# Editing a minibinder against a bacterial NUDIX hydrolase

The target is a bacterial NTP pyrophosphohydrolase of the NUDIX family: MAKKSAGILLFRKNGGQLSVLLVHPGGPFWKNKDAGAWSVPKGEIMEDEDPLERARTEFSEETGQEITGNYIPLAAVTQKGGKKVYCWAVEGNLEASKLSSNTIQIQWPPRSGKMMEIPEVDRWEWFSPEEARIKINPAQVAFIDELEELMNKS

The starting binder is a helical protein of 78 residues: DISLREFARVVQSEIFYKKWDESMKKYGLKESDLTNPEGLLIYIKDQLQKAEDGSEEAYLKKAIETIDGLLKRVKEAQ

Computed backbone of the complex, before any changes:
């Protein structure tokens, strides 16, 4: 079982102000959780799969849109439980009104015929780096730090 | 953290269903006795975060370990 994921840190600059796009997981599991619950859009890397292509596919599935541009690799991080997350930063912009997510259906209770339809992502938001550090999964804060360092040097 | 896709596979697996059915029968529970099914699902997901590692085998093991005690508490709350 692969314990690797790949994701995209989408960023933009408006008037010199850096913002990043994060997503909030859907379903009842996270509805009362905010700080530390957000993530870059990401998904599991399949065997023999190009990690960047996986990241782009998952981004499209979780936002409904594609971003073209220069993908900048960031240092990988390890989340609680040992899952390694690879990430690329890319500059771009998205319209919130066009964002959508895939859904997953779970039959619950078991064998009941009752279906719960759960979106993989239920919210998308642009955050300043300061806000992002509070919202994002703690292991992924390093992505925000590295992006900000890169932008300050350029 | 367990992904939604991993979680869905675990709780819809044949192994999970088999253990669920066994424990429901053991405690004489019917579907109508499950008055907070969403809460049960949330509890199971929280328990799967405690698996030894992120493998599907570890998630399944934790799920199986969780079902009986959870449904026992459902019975006792009646």
């Amino acid at each position: 079982m692969a314990k690797k994921s790949a994701g995209i840190l989408l960023f933009r600059k408006n008037g010199g102000q850096l913002s990043v796009l994060l997503v909030h997981p859907g379903g009842p599991f996270w509805k009362n959780k905010d700080a530390g619950a957000w993530s870059v859009p990401k998904g599991e890397i399949m065997e023999d799969e190009d990690p960047l292509e996986r990241a782009r596919t998952e981004f499209s599935e979780e936002t409904g849109q594609e971003i073209t541009g220069n993908y900048i690799p960031l240092a990988a991080v390890t989340q609680k439980g040992g899952k390694k997350v690879y990430c690329w930063a890319v500059e771009g912009n998205l319209e919130a009104s066009k964002l959508s997510s895939n859904t997953i259906q779970i039959q619950w209770p078991p064998r009941s015929g009752k279906m719960m339809e759960i979106p993989e992502v239920d919210r998308w938001e642009w955050f300043s780096p300061e806000e992002a550090r509070i919202k994002i999964n703690p292991a992924q804060v390093a992505f925000i730090d590295e992006l900000e360092e890169l932008m300050n040097k350029s | 953290d367990i992904s939604l896709r991993e979680f869905a596979r675990v709780v819809q697996s044949e192994i999970f269903y088999k253990k669920w059915d066994e424990s429901m029968k053991k405690y004489g529970l019917k579907e109508s006795d499950l008055t907070n099914p969403e809460g049960l699902l949330i509890y199971i997901k929280d328990q799967l975060q405690k698996a030894e590692d992120g493998s599907e085998e570890a998630y399944l093991k934790k799920a199986i370990e969780t079902i009986d005690g959870l449904l026992k508490r459902v019975k006792e709350a009646q």

The site centers on the target's Ile104 to Arg111, a strand that runs into a loop containing Trp108, Pro109 and Pro110. Nearby lie the target's Phe29 and Trp30, its acidic Glu58, Glu61 and Glu120, and its basic Lys83. The binder meets this surface mainly with its first three helices.

Every structure and outcome here is computed, and none has been checked by experiment. Each variant is made from the running best and compared with it, and edited residues always belong to the binder.

## 1. Phe7 to Gln, Phe16 to Tyr, Glu56 to Asn

Phe7, in helix 1, rests against target Phe29 and Ile106. Phe16, in helix 2, meets target Trp108, while Glu56, in helix 4, has no steady partner.

Together these changes greatly decrease predicted affinity, and no reliable pose emerges. Adding polar groups at hydrophobic contacts is a plausible cause, but the edits cannot be separated here.

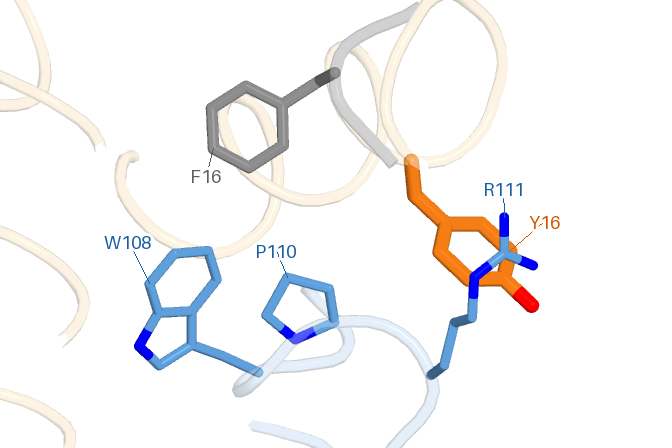
Phe16 to Tyr, overlaid on the earlier pose near target Trp108, Pro110 and Arg111, with the old side chain gray, the new one orange and target residues blue. Only one of the repeated predictions is pictured each time, with dashes for its possible hydrogen bonds; the text counts only contacts that most of the models share.

## 2. Arg5 to Gln, Lys18 to Arg, Glu38 to Pro

Arg5, in helix 1, forms salt bridges with target Glu58, Glu61 and Glu120 and leans on Ile104. Lys18, in helix 2, grazes target Arg111. Glu38, in helix 3, contacts target Pro28 and pairs with Lys31 as modelled at this edge of the site.

With these edits, the binder is expected to underperform the running best. The pose shifts: Gln5 only brushes target Ile104, Arg18 still grazes Arg111, and Pro38 meets Met116. Losing the salt bridges probably hurts, though proline may also strain the helix.

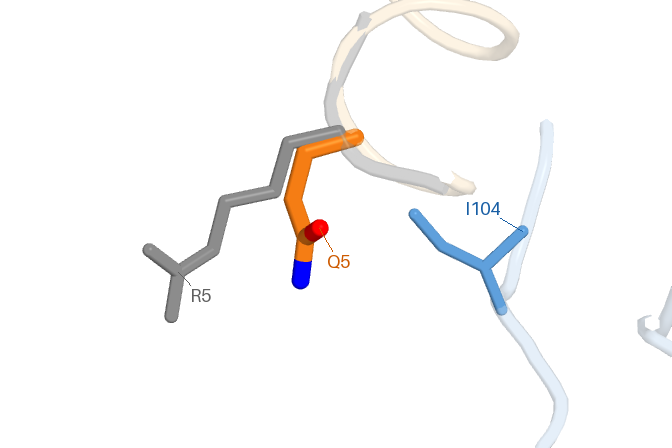
Arg5 to Gln beside target Ile104, with the old binder overlaid on the new pose.

## 3. Glu6 to His, Trp20 to Phe, Pro37 to Met

Glu6, in helix 1, pairs with target Lys83 but sits near the like-charged Glu44. Trp20, in helix 2, covers target Trp108 and Pro110. Pro37, in helix 3, touches target Pro109 and makes a backbone hydrogen bond to Trp108.

Introducing these edits lowers predicted affinity. His6 finds no steady partner, Phe20 keeps only target Pro110, and Met37 retains the old contacts while adding packing against Trp108. The lost salt bridge is one possible cause.

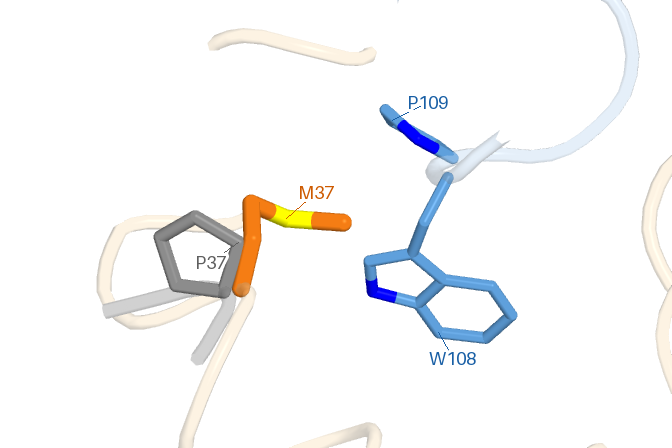
Pro37 to Met beside target Trp108 and Pro109.

## 4. Ile44 to Val

Ile44, in helix 3, lies against target Trp108.

For this variant, computed binding strength shrinks sharply. Val44 makes no steady contact, and the pose shifts. Valine is only one carbon smaller, which suggests that reach matters here.

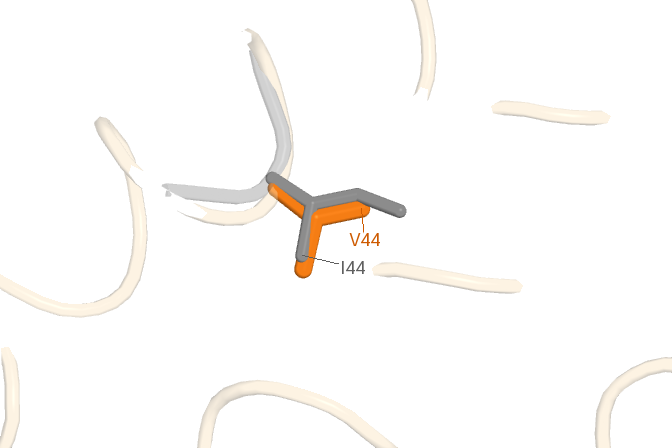
Ile44 to Val, with the old binder overlaid on the new pose and no target residue close enough to draw.

## 5. Trp20 to Phe

Trp20 spans target Trp108 and Pro110.

This change increases predicted affinity and becomes the running best. Phe20 contacts only target Pro110, while binder Glu14 gains a salt bridge to target Arg111 and binder Asp1 a hydrogen bond to target Asn137. The smaller ring may let the helix settle more comfortably. Variant 3's setback therefore probably came from its other edits.

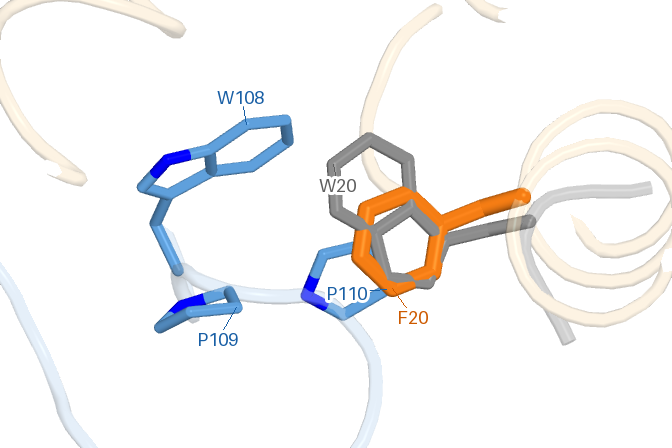
Trp20 to Phe beside target Trp108, Pro109 and Pro110.

## 6. Phe16 to Tyr

Phe16 presses against target Trp108.

With Tyr16, the binder is predicted to fall far behind the running best, and it has no dependable pose. The added hydroxyl may be crowded or buried without a partner. This edit alone could account for variant 1's result.

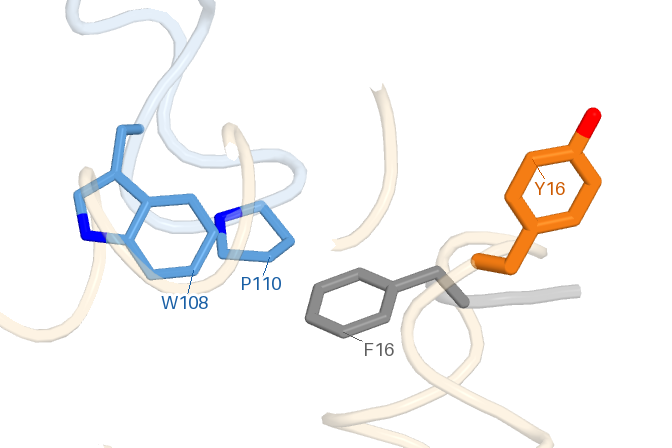
Phe16 to Tyr, overlaid on the earlier pose near target Trp108 and Pro110.

## 7. Asp1 to Asn

Asp1, at the binder's N-terminus, hydrogen-bonds to target Asn137 and, through backbone, to Lys83.

Introducing Asn lowers expected affinity. Asn1 merely skims target Gly36 and Asn137, and binder Gly54 loses its backbone bond to target Gly81. The charged carboxylate may anchor this end better than a neutral amide.

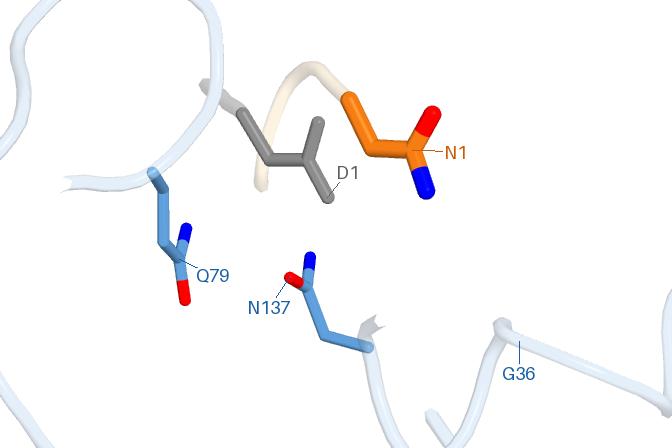
Asp1 to Asn near target Gly36, Gln79 and Asn137.

## 8. Leu4 to Gly

Leu4, in helix 1, nestles among target Ile104, Ile118 and Glu120.

Modelled binding strength shrinks greatly. Gly4 hardly reaches the target, the pose moves, and binder Arg5 loses its salt bridge to target Glu58. Glycine likely leaves a cavity and loosens the helix.

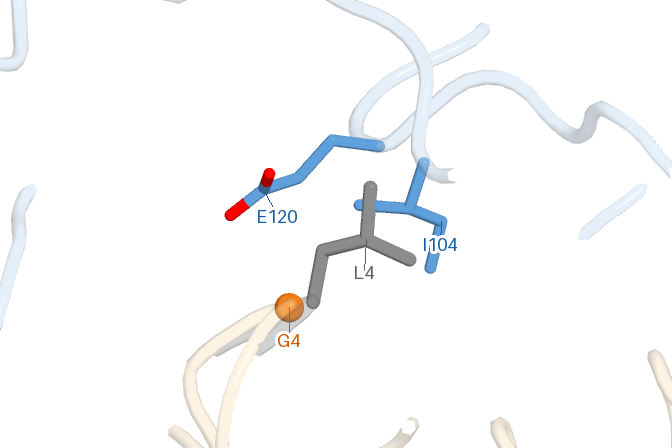
Leu4 to Gly near target Ile104 and Glu120, with the old binder overlaid on the new pose.

## 9. Gln12 to Asn, Thr35 to Lys, Tyr43 to Lys

Gln12, in helix 1, touches target Ile106 and hydrogen-bonds to the backbone of Gln107. Thr35, in a loop, and Tyr43, in helix 3, have no steady target contacts.

These changes increase predicted affinity, and all carry forward in the new running best. Asn12 bonds to the backbone of target Gln105 as well as Gln107, and binder Val11 and Phe16 gain contacts with target Ile106 and Pro110, respectively. Neither lysine engages the target. The shorter amide may suit the strand's edge, but its contribution is not isolated.

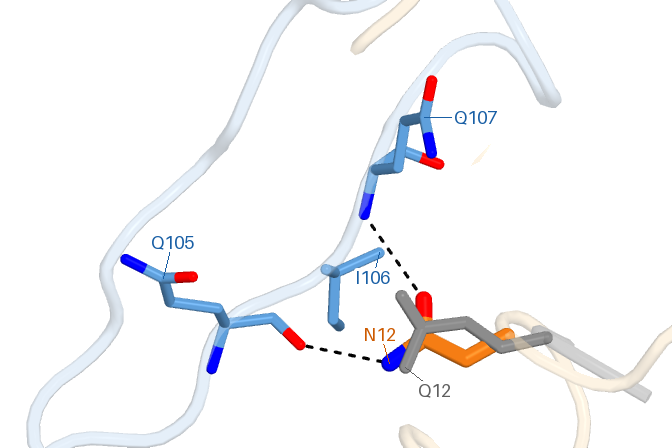
Gln12 to Asn beside target Gln105, Ile106 and Gln107.

## 10. Arg5 to Asn, Ala8 to Val, Asn12 to Ile

All lie in helix 1. Arg5 pairs with the target's glutamates, Ala8 sits against target Ile106, and Asn12 bonds to the target's backbone.

This variant is expected to trail the running best by a wide margin, with no trustworthy pose. Lost charge, crowding at position 8 and lost hydrogen bonds could each contribute.

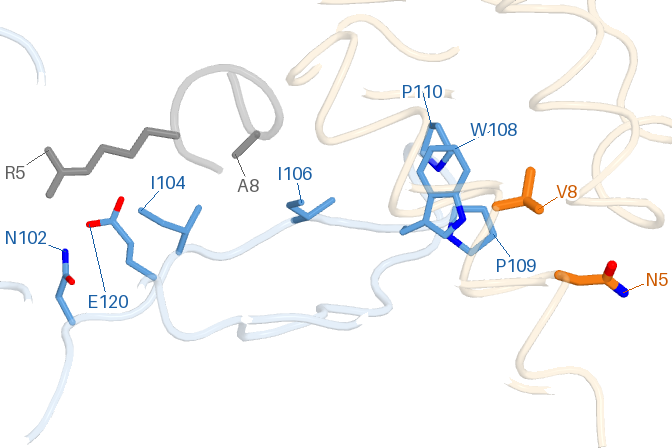
Arg5 to Asn and Ala8 to Val, overlaid on the earlier pose near target Asn102, Ile104, Ile106 and Glu120.

## 11. Asn12 to Gln, Lys18 to Glu, Ile42 to Leu

Asn12 bonds to target Gln105 and Gln107, and Lys18 grazes target Arg111. Ile42, in helix 3, contacts target Pro28 and Phe29.

Introducing these edits sharply lowers predicted affinity and leaves the pose uncertain. Earlier designs docked with Gln12, so that reversal alone seems an unlikely explanation. The cause remains unresolved.

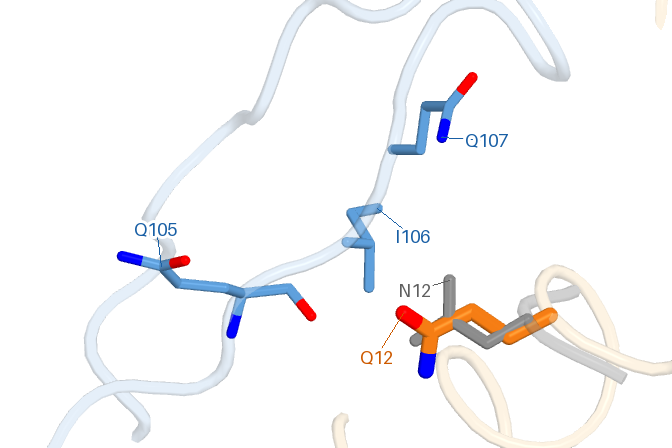
Asn12 to Gln beside target Gln105, Ile106 and Gln107.

## 12. Arg9 to Glu

Arg9, in helix 1, forms a salt bridge with target Glu44.

Computed binding strength shrinks greatly. Glu9 has no steady partner, and binder Asp1 loses its backbone bond to target Lys80. Reversing the charge probably turns attraction into repulsion.

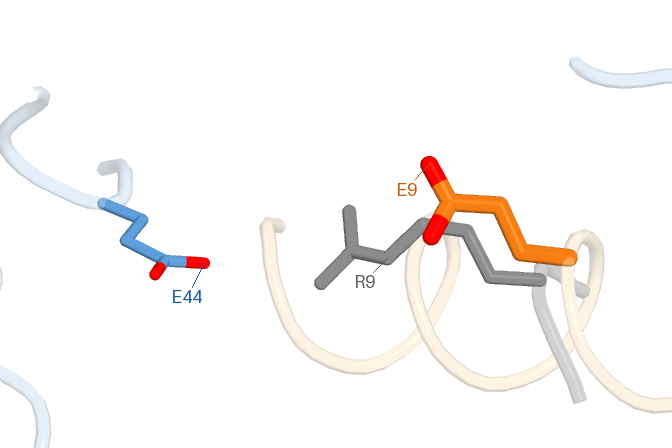
Arg9 to Glu near target Glu44.

## 13. Phe20 to Leu

Phe20 rests on target Pro110.

This change greatly decreases predicted affinity. Leu20 touches both target Trp108 and Pro110, but binder Phe16 loses its contact with Pro110. A flat ring may fit proline better than a branched chain does.

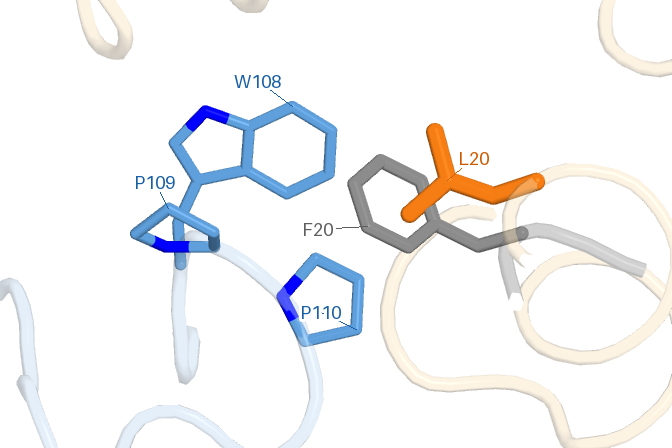
Phe20 to Leu beside target Trp108, Pro109 and Pro110.

## 14. Asn12 to Met

Asn12 hydrogen-bonds to the backbone of target Gln105 and Gln107.

With Met12, the binder is expected to do far worse than the running best, and no convincing pose is found. Methionine cannot replace the amide's hydrogen bonds, which suggests that this position needs a polar group.

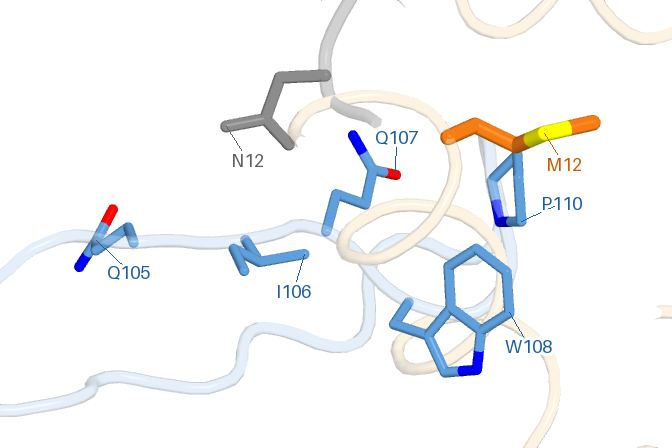
Asn12 to Met, overlaid on the earlier pose near target Gln105, Ile106, Gln107 and Trp108.

## 15. Phe20 to Met

Phe20's partner is again target Pro110.

Introducing Met lowers predicted affinity, though less than Leu does. Met20 reaches target Trp108 and Pro110, while binder Asp21 loses its salt bridge to target Arg111. Trp, Leu and Met all touch Trp108 yet trail Phe, so shape seems to matter more than extra contact.

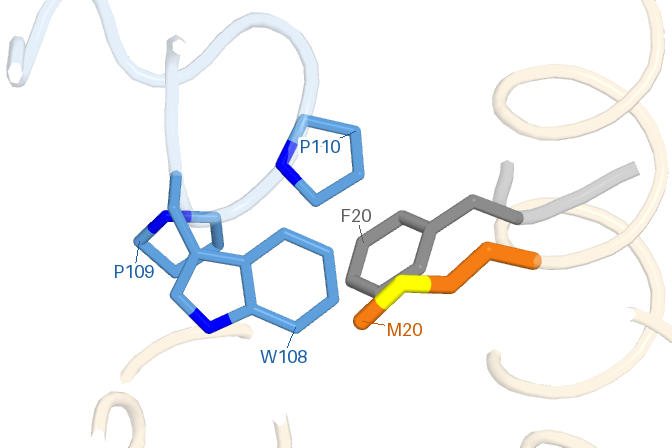
Phe20 to Met beside target Trp108, Pro109 and Pro110.

## 16. Asp53 to Thr

Asp53, in a loop, just brushes target Gly81.

Modelled binding strength shrinks. Thr53 makes the same faint contact, binder Leu40 loses touch with target Trp108, and binder Asp46 gains a salt bridge to target Lys33. These contacts do not clearly explain the decline.

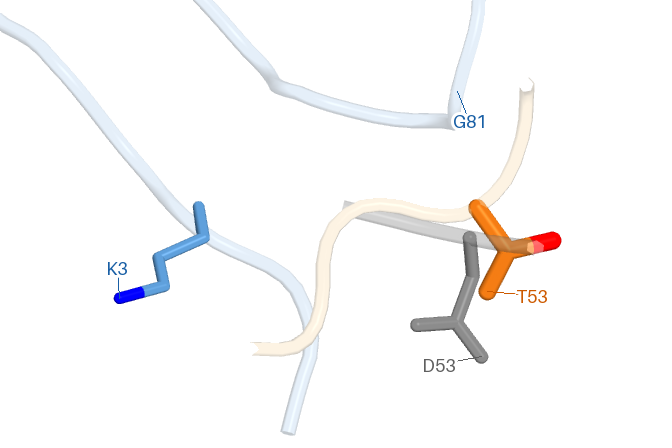
Asp53 to Thr near target Lys3 and Gly81.

## 17. Lys45 to Phe

Lys45, in helix 3, lies across target Phe29 and Trp30.

This change increases predicted affinity and is kept. Phe45 has the same partners, and binder Asp46 and Glu6 gain contacts with target Lys33 and Lys3, respectively. An aromatic ring probably complements this aromatic patch better than a flexible, charged chain.

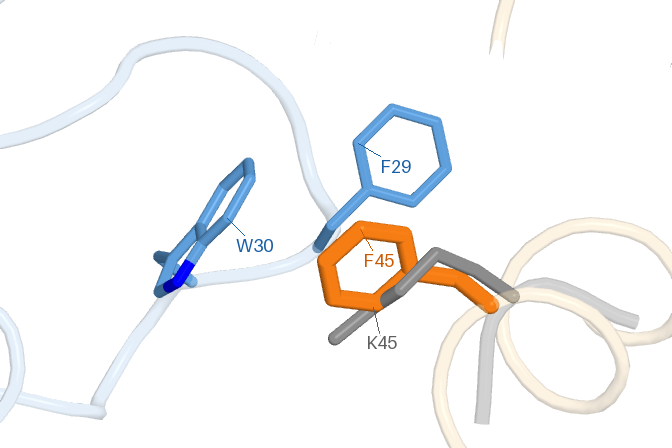
Lys45 to Phe beside target Phe29 and Trp30.

## The overall best design

Variant 17 is the overall best: DISLREFARVVNSEIFYKKFDESMKKYGLKESDLKNPEGLLIKIFDQLQKAEDGSEEAYLKKAIETIDGLLKRVKEAQ

It carries Gln12 to Asn, Trp20 to Phe, Thr35 to Lys, Tyr43 to Lys and Lys45 to Phe. Its interface is confidently modelled, and it is predicted to bind far better than the starting design.

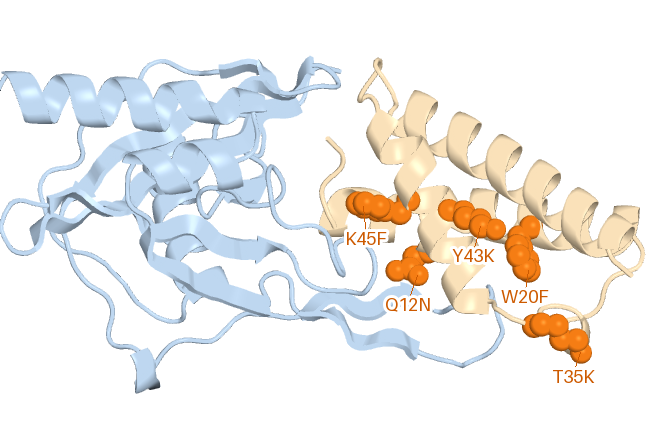
The final complex, with the target pale blue, the binder pale orange and side chains that differ from the start shown as orange spheres.

## What this target wants from a binder

The predictions favor closely fitted hydrophobic side chains: binder Phe16 and Ile44 against target Trp108, Phe20 on target Pro110, Phe45 against target Phe29 and Trp30, and Leu4 beside target Ile104 and Ile118. Binder Phe7, Leu41 and Ile42 also line the modelled interface, though none is tested alone.

Around that core, they favor an amide at binder position 12, probably Asn, for the target's exposed backbone. They also favor Asp1 near target Asn137, Arg9 opposite target Glu44 and, on less direct evidence, Arg5 facing the target's glutamate cluster.

They disfavor shortening the binder's Leu4 or Ile44, adding a hydroxyl to Phe16, replacing Phe20 with a larger ring or an aliphatic chain, making position 12 hydrophobic, reversing the charge at position 9, and exchanging Asp1 or Asp53 for the neutral residues tried.